Mutating a minibinder against a DUF3293 domain-containing protein

The target is a DUF3293 domain-containing protein from Gammaproteobacteria.

Target sequence: MIKIDASLWLAYQSVKFAFEKPVNWPFYCIITAWNPESIRLSDDENCVNNQRLQQCLIDYDWVKVRVGDAHFHWFEESFAVVMPLSEARKLAQRFAQNAIYFVQDGDLYLCSCVDESELHLGPMGKQ

Starting binder, the first working design: SRIRMAGNSHAANLAIAREVIATGSRADLEELLALMKPYRTALARQRPTQDEYGRAPDALREVRERLE

Backbone model:
């Protein structure tokens, strides 16, 4: 049985988001292709992976967003994309991601890609 | 020919897409696919549910299959 490491799952709950520009969408997901399987890759490898993910978003509205710790000492370049959660989860799984975020009506959710775990994190922007 | 989607109406947009699928050239089909993002942008402004958003352009899935 594949499970997300407990310390990673806890870390995912306390991330901050730095949007390239503000979004005003009814719902969206935040997905990345950085560091597949939570294995740290070089910046160049991660850039290539994100270029591949970006090509999958050509028909959708999206904005770049950084997801990281409170000081962004660690972060992943990501995409906020208007896409249904089920579709975004499948896309993230194609890029070997463990979890994604979902925002609906200003509420933030952490959603596993490896099981059915979902956790409400409260209002977006209070992390 | 010039394809114009009826931005506010899913049913009208689906009918236009099906007309192009039935009678259009490859260039018309490719033009229709290029309208997907503008269509999704317009739909999102109406603040749809996930299901409403996800069911928009069902006909364009058929277009993609024809172009394979």
């Amino acid at each position: 049985m594949i499970k997300i490491d407990a310390s990673l799952w806890l870390a995912y709950q306390s991330v901050k988001f730095a949007f390239e520009k503000p979004v005003n969408w009814p719902f969206y997901c935040i997905i990345t292709a950085w560091n597949p399987e939570s294995i740290r890759l070089s910046d160049d490898e991660n850039c290539v992976n994100n270029q591949r993910l970006q090509q999958c978003l050509i028909d959708y509205d999206w904005v770049k967003v950084r997801v990281g710790d409170a000081h962004f000492h660690w972060f992943e370049e990501s995409f906020a994309v208007v896409m249904p959660l089920s579709e975004a989860r499948k896309l993230a799984q194609r890029f070997a991601q463990n979890a994604i975020y979902f925002v609906q009506d200003g509420d933030l959710y952490l959603c596993s890609c490896v099981d059915e775990s979902e956790l409400h994190l409260g209002p977006m922007g209070k992390q | 020919s010039r394809i114009r989607m009826a931005g506010n109406s899913h049913a009208a947009n689906l009918a236009i897409a099906r007309e192009v699928i039935a009678t259009g050239s490859r260039a018309d089909l490719e033009e229709l696919l290029a309208l997907m993002k503008p269509y999704r942008t317009a739909l999102a402004r109406q603040r749809p549910t996930q299901d409403e958003y996800g069911r928009a352009p069902d006909a364009l899935r058929e277009v993609r299959e024809r172009l394979e």

Every structure and outcome here is computed rather than measured, with each effect judged by comparing predicted interfaces.

1. Q: The binder changes R to G at position 45 and Q to M at position 50. R45 has no steady contact, while Q50 rests against target F27, P84 and F102 and hydrogen bonds to Q104 and the L85 backbone. What happens? A: The variant is predicted to bind much more weakly and is dropped. It has no reliable pose. Methionine lacks the amide behind those hydrogen bonds, and glycine may loosen helix 2, so either could be responsible.

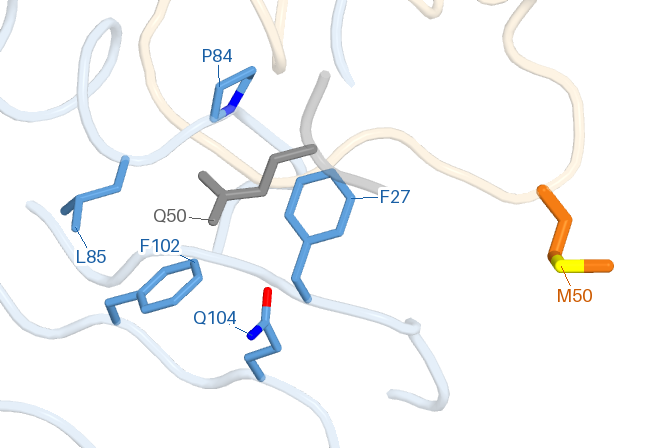
Q to M at position 50, overlaid on the earlier pose, with the old side chain gray, the new one orange and target F27, P84, L85, F102 and Q104 blue. Each close-up shows one of several predicted models, with close polar atoms joined by dashes; the discussion ignores those that don't recur across predictions.

2. Q: What follows from M to Q at position 36, R to Q at 40 and Q to V at 50? M36 touches target D59, R40 hydrogen bonds to target Y60 and the D59 backbone, and Q50 lies on target F27, P84 and F102. A: A much weaker binder is expected, so the working design stays. The variant cannot be placed with confidence. The shorter side chains at 40 and 50 may fail to reach their former partners.

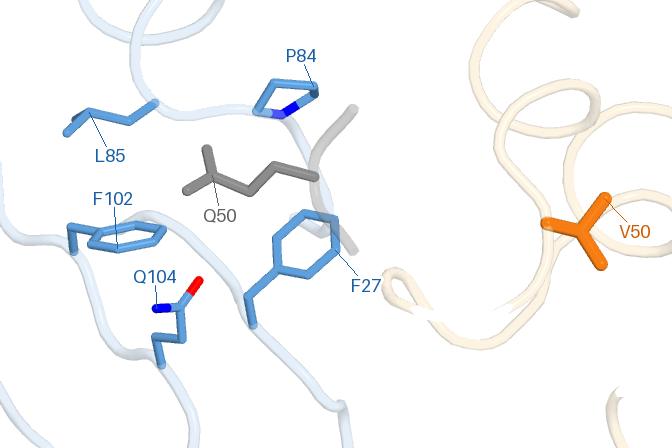
Q to V at position 50, overlaid on the earlier pose beside target F27, P84 and F102.

3. Q: This step makes K to E at position 37, R to G at 47 and Y to R at 53. K37 touches target D59 and Y60, and R47 touches target P26. Y53 sits among target F27, Y60, V82 and P84, hydrogen bonding to the V82 backbone. How does binding respond? A: The variant is predicted to bind worse and is set aside. Its position is uncertain, but glutamate could repel target D59, and arginine seems a poor substitute for a ring in a largely nonpolar patch.

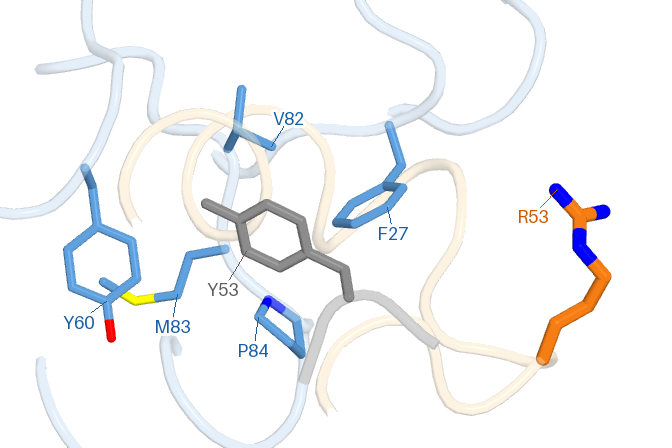
Y to R at position 53, overlaid on the earlier pose among target F27, Y60, V82 and P84.

4. Q: Binder R40 hydrogen bonds to target Y60 and the D59 backbone, and binder R64 forms a salt bridge with D59. What do R to E at position 40 and R to F at 64 do? A: The design is expected to be a far weaker binder and is not kept. No dependable pose emerges. Removing two positive charges and adding a negative one probably suits the acidic surface around target D59 and D61 poorly.

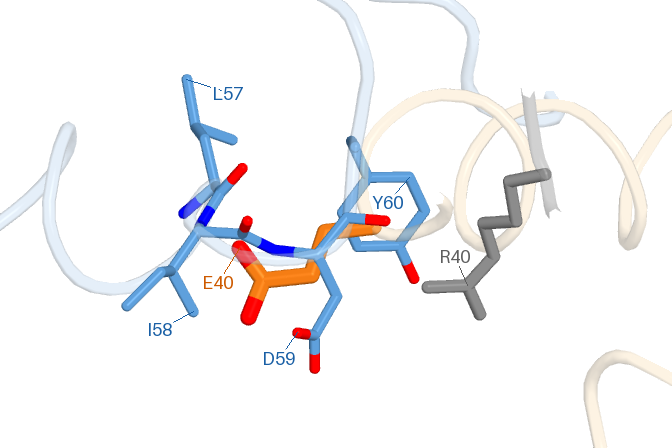
R to E at position 40, overlaid on the earlier pose near target I58, D59 and Y60.

5. Q: The mutations are K to N at position 37, which touches target D59 and Y60, and R to W at 47, a loop residue against target P26. What is the effect? A: This pair is predicted to bind much worse and is discarded. There is no trustworthy placement to inspect. Two positive charges are again lost, and tryptophan may fit the loop badly.

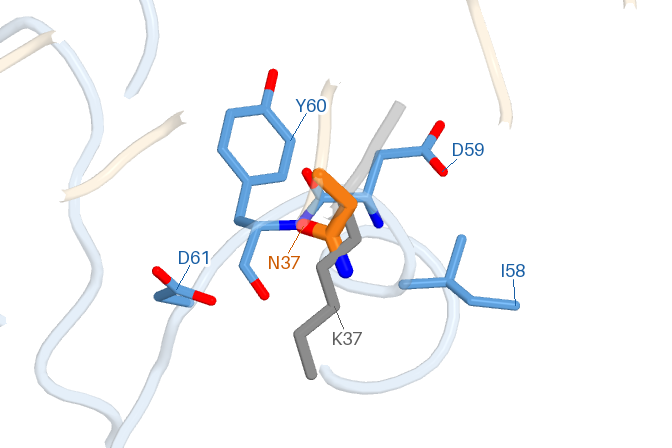
K to N at position 37, with target I58, D59, Y60 and D61.

6. Q: Consider R to Q at position 45 in helix 2, with D to E at 51 and P to A at 57 in helix 3. None of the old residues contacts the target steadily. What results? A: The variant is predicted to bind much more tightly and becomes the working design, with all three mutations. Q45 hydrogen bonds to target N24, A57 rests on target Y60, and E51 has no steady partner. Binder R40 gains contact with target D59 and a salt bridge to D61, while binder A44 meets target V82. K37 loses its target contacts, and Y53 its bond to the target V82 backbone. The new contacts and a more regular helix without proline may both help, though no single mutation can be credited.

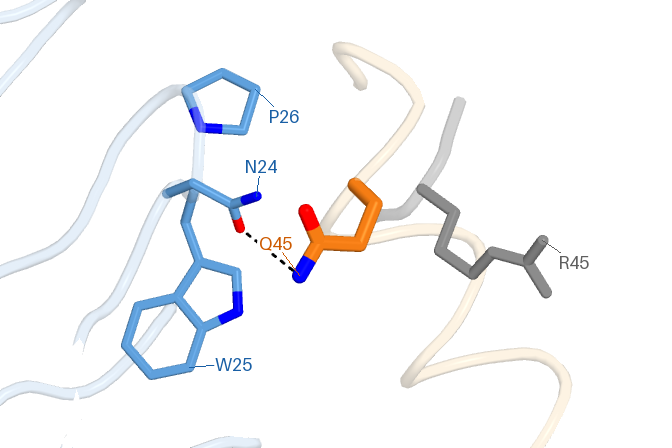
R to Q at position 45, with target N24, W25 and P26.

7. Q: Binder R40 now engages target D59, Y60 and D61, and A44 touches target V82. How do R to P at position 40 and A to S at 44 fare? A: They are expected to give a much weaker binder and are dropped. The binding arrangement is unresolved. Proline removes the charge and probably distorts helix 2, while serine would bring a hydroxyl to a nonpolar contact.

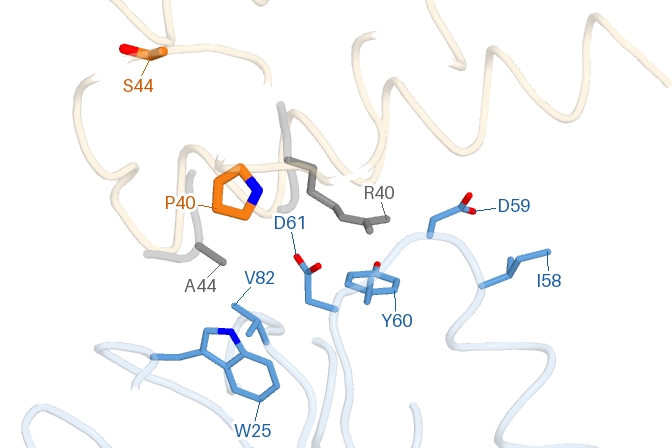
R to P at position 40 and A to S at 44, overlaid on the earlier pose by target D59, Y60, D61 and V82.

8. Q: What comes of T to H at position 41, Q to Y at 45 and Y to M at 53? T41 and Y53 hydrogen bond to target D61, and Q45 to target N24. Y53 also lies against target F27, Y60 and V82. A: The working design stands, as this variant is predicted to bind far worse. It finds no convincing pose. Methionine has neither tyrosine's ring nor its hydroxyl, and the larger residues at 41 and 45 may upset the other hydrogen bonds.

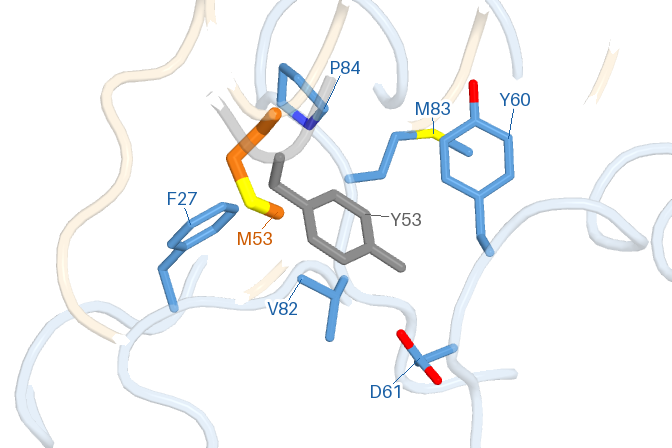
Y to M at position 53, overlaid on the earlier pose among target F27, Y60, D61 and V82.

9. Q: The binder takes T to N at position 41 and Q to Y at 50. T41 bonds to target D61, and Q50 touches target F27, P84 and F102 while bonding to the L85 backbone. What changes? A: It is predicted to bind much more weakly, and neither mutation is kept. Y50 preserves those contacts, but the pose shifts and N41 only grazes target D59. Binder R40 loses its salt bridge to target D61, and A44 leaves target V82. New links from binder K37, R40 and Q45 to target D59, Y60 and D61, respectively, apparently do not compensate.

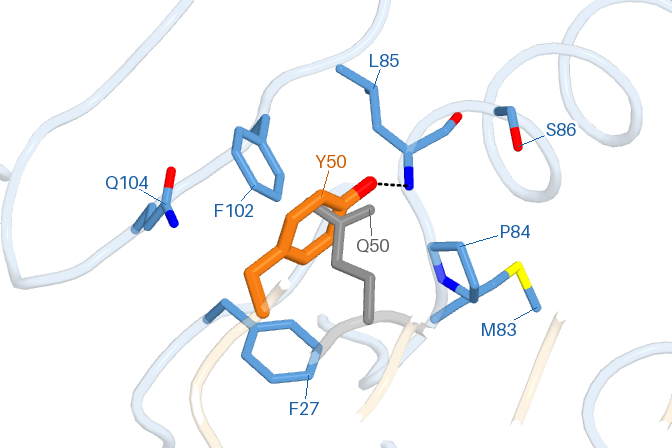
Q to Y at position 50, with target F27, P84, L85 and F102.

10. Q: Binder T41, Q45 and Q50 hydrogen bond to target D61, N24 and the L85 backbone, respectively. What about T to V at position 41, Q to N at 45 and Q to F at 50? A: A far weaker binder is expected, and the working design is unchanged. The model cannot settle on a placement. Valine lacks threonine's hydroxyl, asparagine may fall short of target N24, and phenylalanine has no polar side-chain group, so several bonds could suffer together.

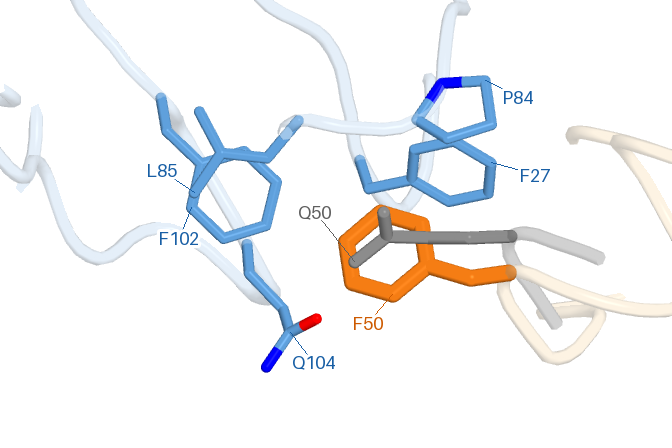
Q to F at position 50, with target F27, P84, L85 and F102.

11. Q: This step pairs Q to R at position 45 with G to E at 54. Q45 bonds to target N24, and G54 just brushes target P84. How does it turn out? A: The variant is predicted to bind much worse and is left behind. Its contacts cannot be read reliably. Restoring arginine may cost the N24 bond, and glutamate may crowd P84.

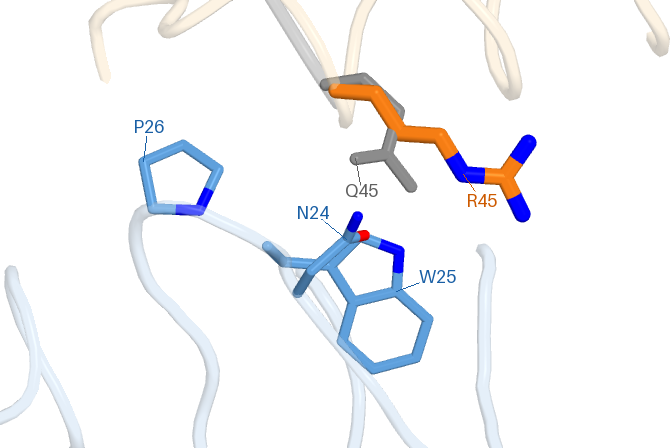
Q to R at position 45, with target N24, W25 and P26.

12. Q: Binder T41 touches and hydrogen bonds to target D61, and binder L60 leans on target D59. What is the result of T to K at position 41 and L to R at 60? A: The design is expected to be a much weaker binder and is dropped. Yet K41 forms a salt bridge with target D61, and R60 hydrogen bonds to the target D59 backbone. These plausible contacts do not explain the loss.

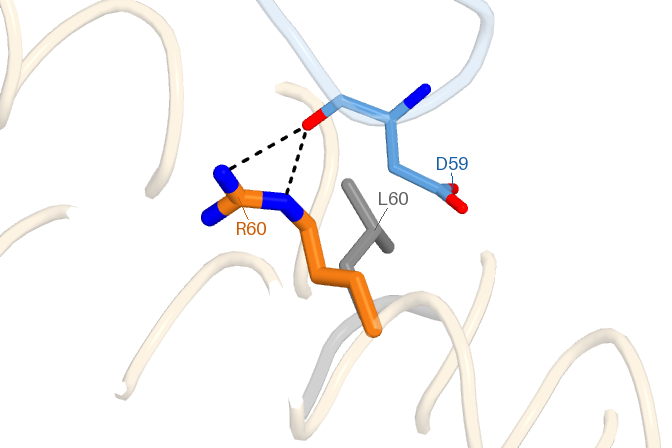
L to R at position 60, with target D59.

13. Q: Take Q to I at position 50 and D to Y at 58. Q50 contacts target F27, P84, L85 and F102, while D58 sits near the like charge of target E87. What happens? A: The pair is predicted to bind far more weakly and is not carried forward. No pose is well supported. Any relief of repulsion may be outweighed by a poor fit of branched isoleucine or bulky tyrosine.

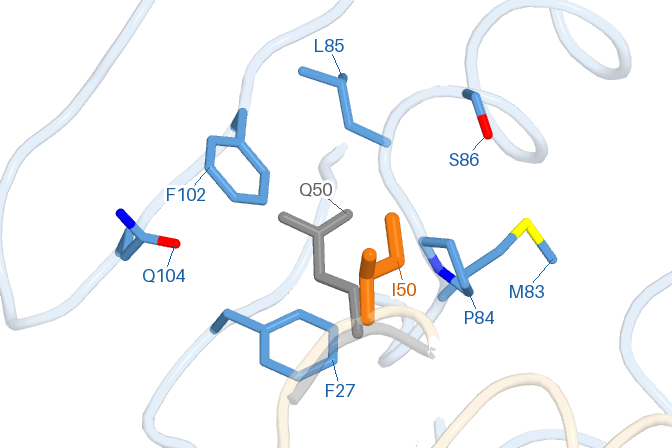
Q to I at position 50, overlaid on the earlier pose beside target F27, P84, L85 and F102.

14. Q: How does the binder respond to R to H at position 40, G to K at 54 and L to Y at 60? R40 engages target D59, Y60 and D61, G54 skims target P84, and L60 touches target D59. A: It is predicted to bind much worse, so the working design remains. Its placement is doubtful. Histidine, short and mostly neutral, probably cannot keep the D61 salt bridge, and the other two mutations add bulk near the target.

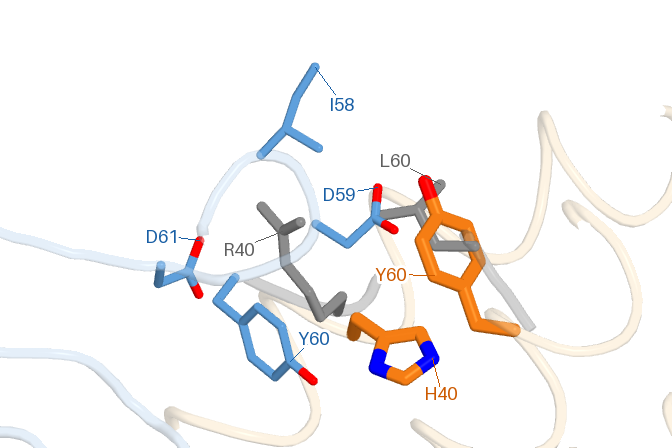
R to H at position 40 and L to Y at 60, with target I58, D59, Y60 and D61.

15. Q: The mutations are D to E at position 28 in helix 2 and R to Q at 55 in helix 3. Neither old residue has a steady target contact. What is the effect? A: The variant is expected to be a stronger binder, and both mutations join the working design. Neither new residue contacts the target steadily, and binder R61 stops touching target D59. The contacts do not account for the gain, which may be indirect.

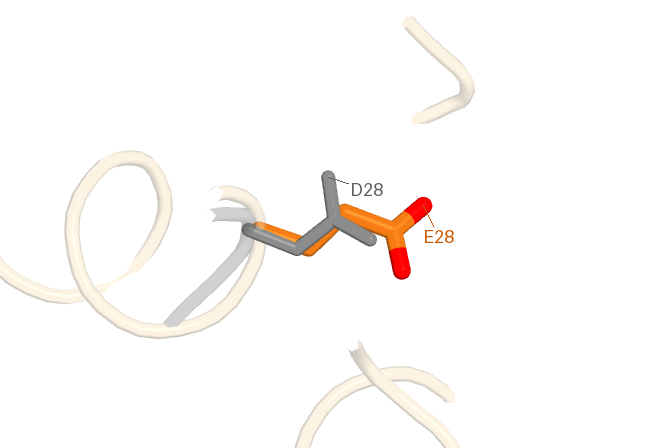
D to E at position 28, with no target residue close enough to draw.

16. Q: Binder Q45 hydrogen bonds to target N24, and loop residue T49 lightly touches target F27. What follows from Q to R at position 45 and T to V at 49? A: The variant is predicted to bind much more weakly and is discarded. It has no credible pose. Together with steps 6 and 11, this suggests that glutamine suits position 45 better than arginine, though that exchange is never made alone.

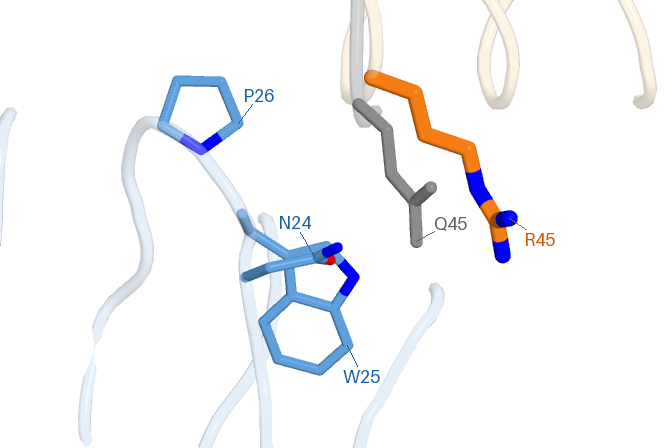
Q to R at position 45, beside target N24, W25 and P26.

The best design is that of step 15, which is predicted to bind much more tightly than the start. It carries D to E at position 28, R to Q at 45, D to E at 51, R to Q at 55 and P to A at 57.

Final sequence: SRIRMAGNSHAANLAIAREVIATGSRAELEELLALMKPYRTALAQQRPTQEEYGQAADALREVRERLE

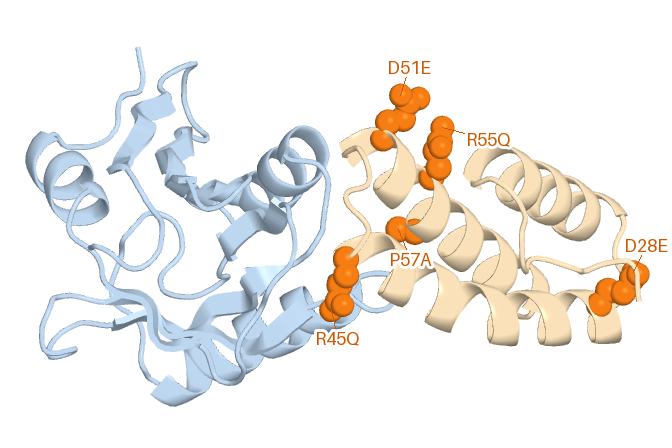
The whole final complex, with the target pale blue, the binder pale orange and side chains that differ from the start as orange spheres.

The predictions favor a binder that meets the target's D59, Y60 and D61 with well-placed charges and hydrogen bonds. That means arginine at 40 and 64 for salt bridges to target D61 and D59, respectively, and threonine at 41 for a hydrogen bond to D61. Tyrosine at 53 bonds to D61 too, while lying against target Y60 and V82. Glutamine is favored at 50, against target F27, P84, F102 and the L85 backbone, and at 45, facing target N24. Binder R47 touches target P26 and pairs with D105. Alanines at 44 and 57 fit against target V82 and Y60, and leucine at 60 rests on target D59.

The predictions disfavor variants that replace binder R40, T41, Q45, Q50 or Y53, put proline at helical positions 40 or 57, enlarge G54, or add negative charge facing the target's aspartates. A new salt bridge does not guarantee a predicted gain, and both improvements come from positions that had no steady target contact. Because every step combines mutations, each preference at a single position remains an inference.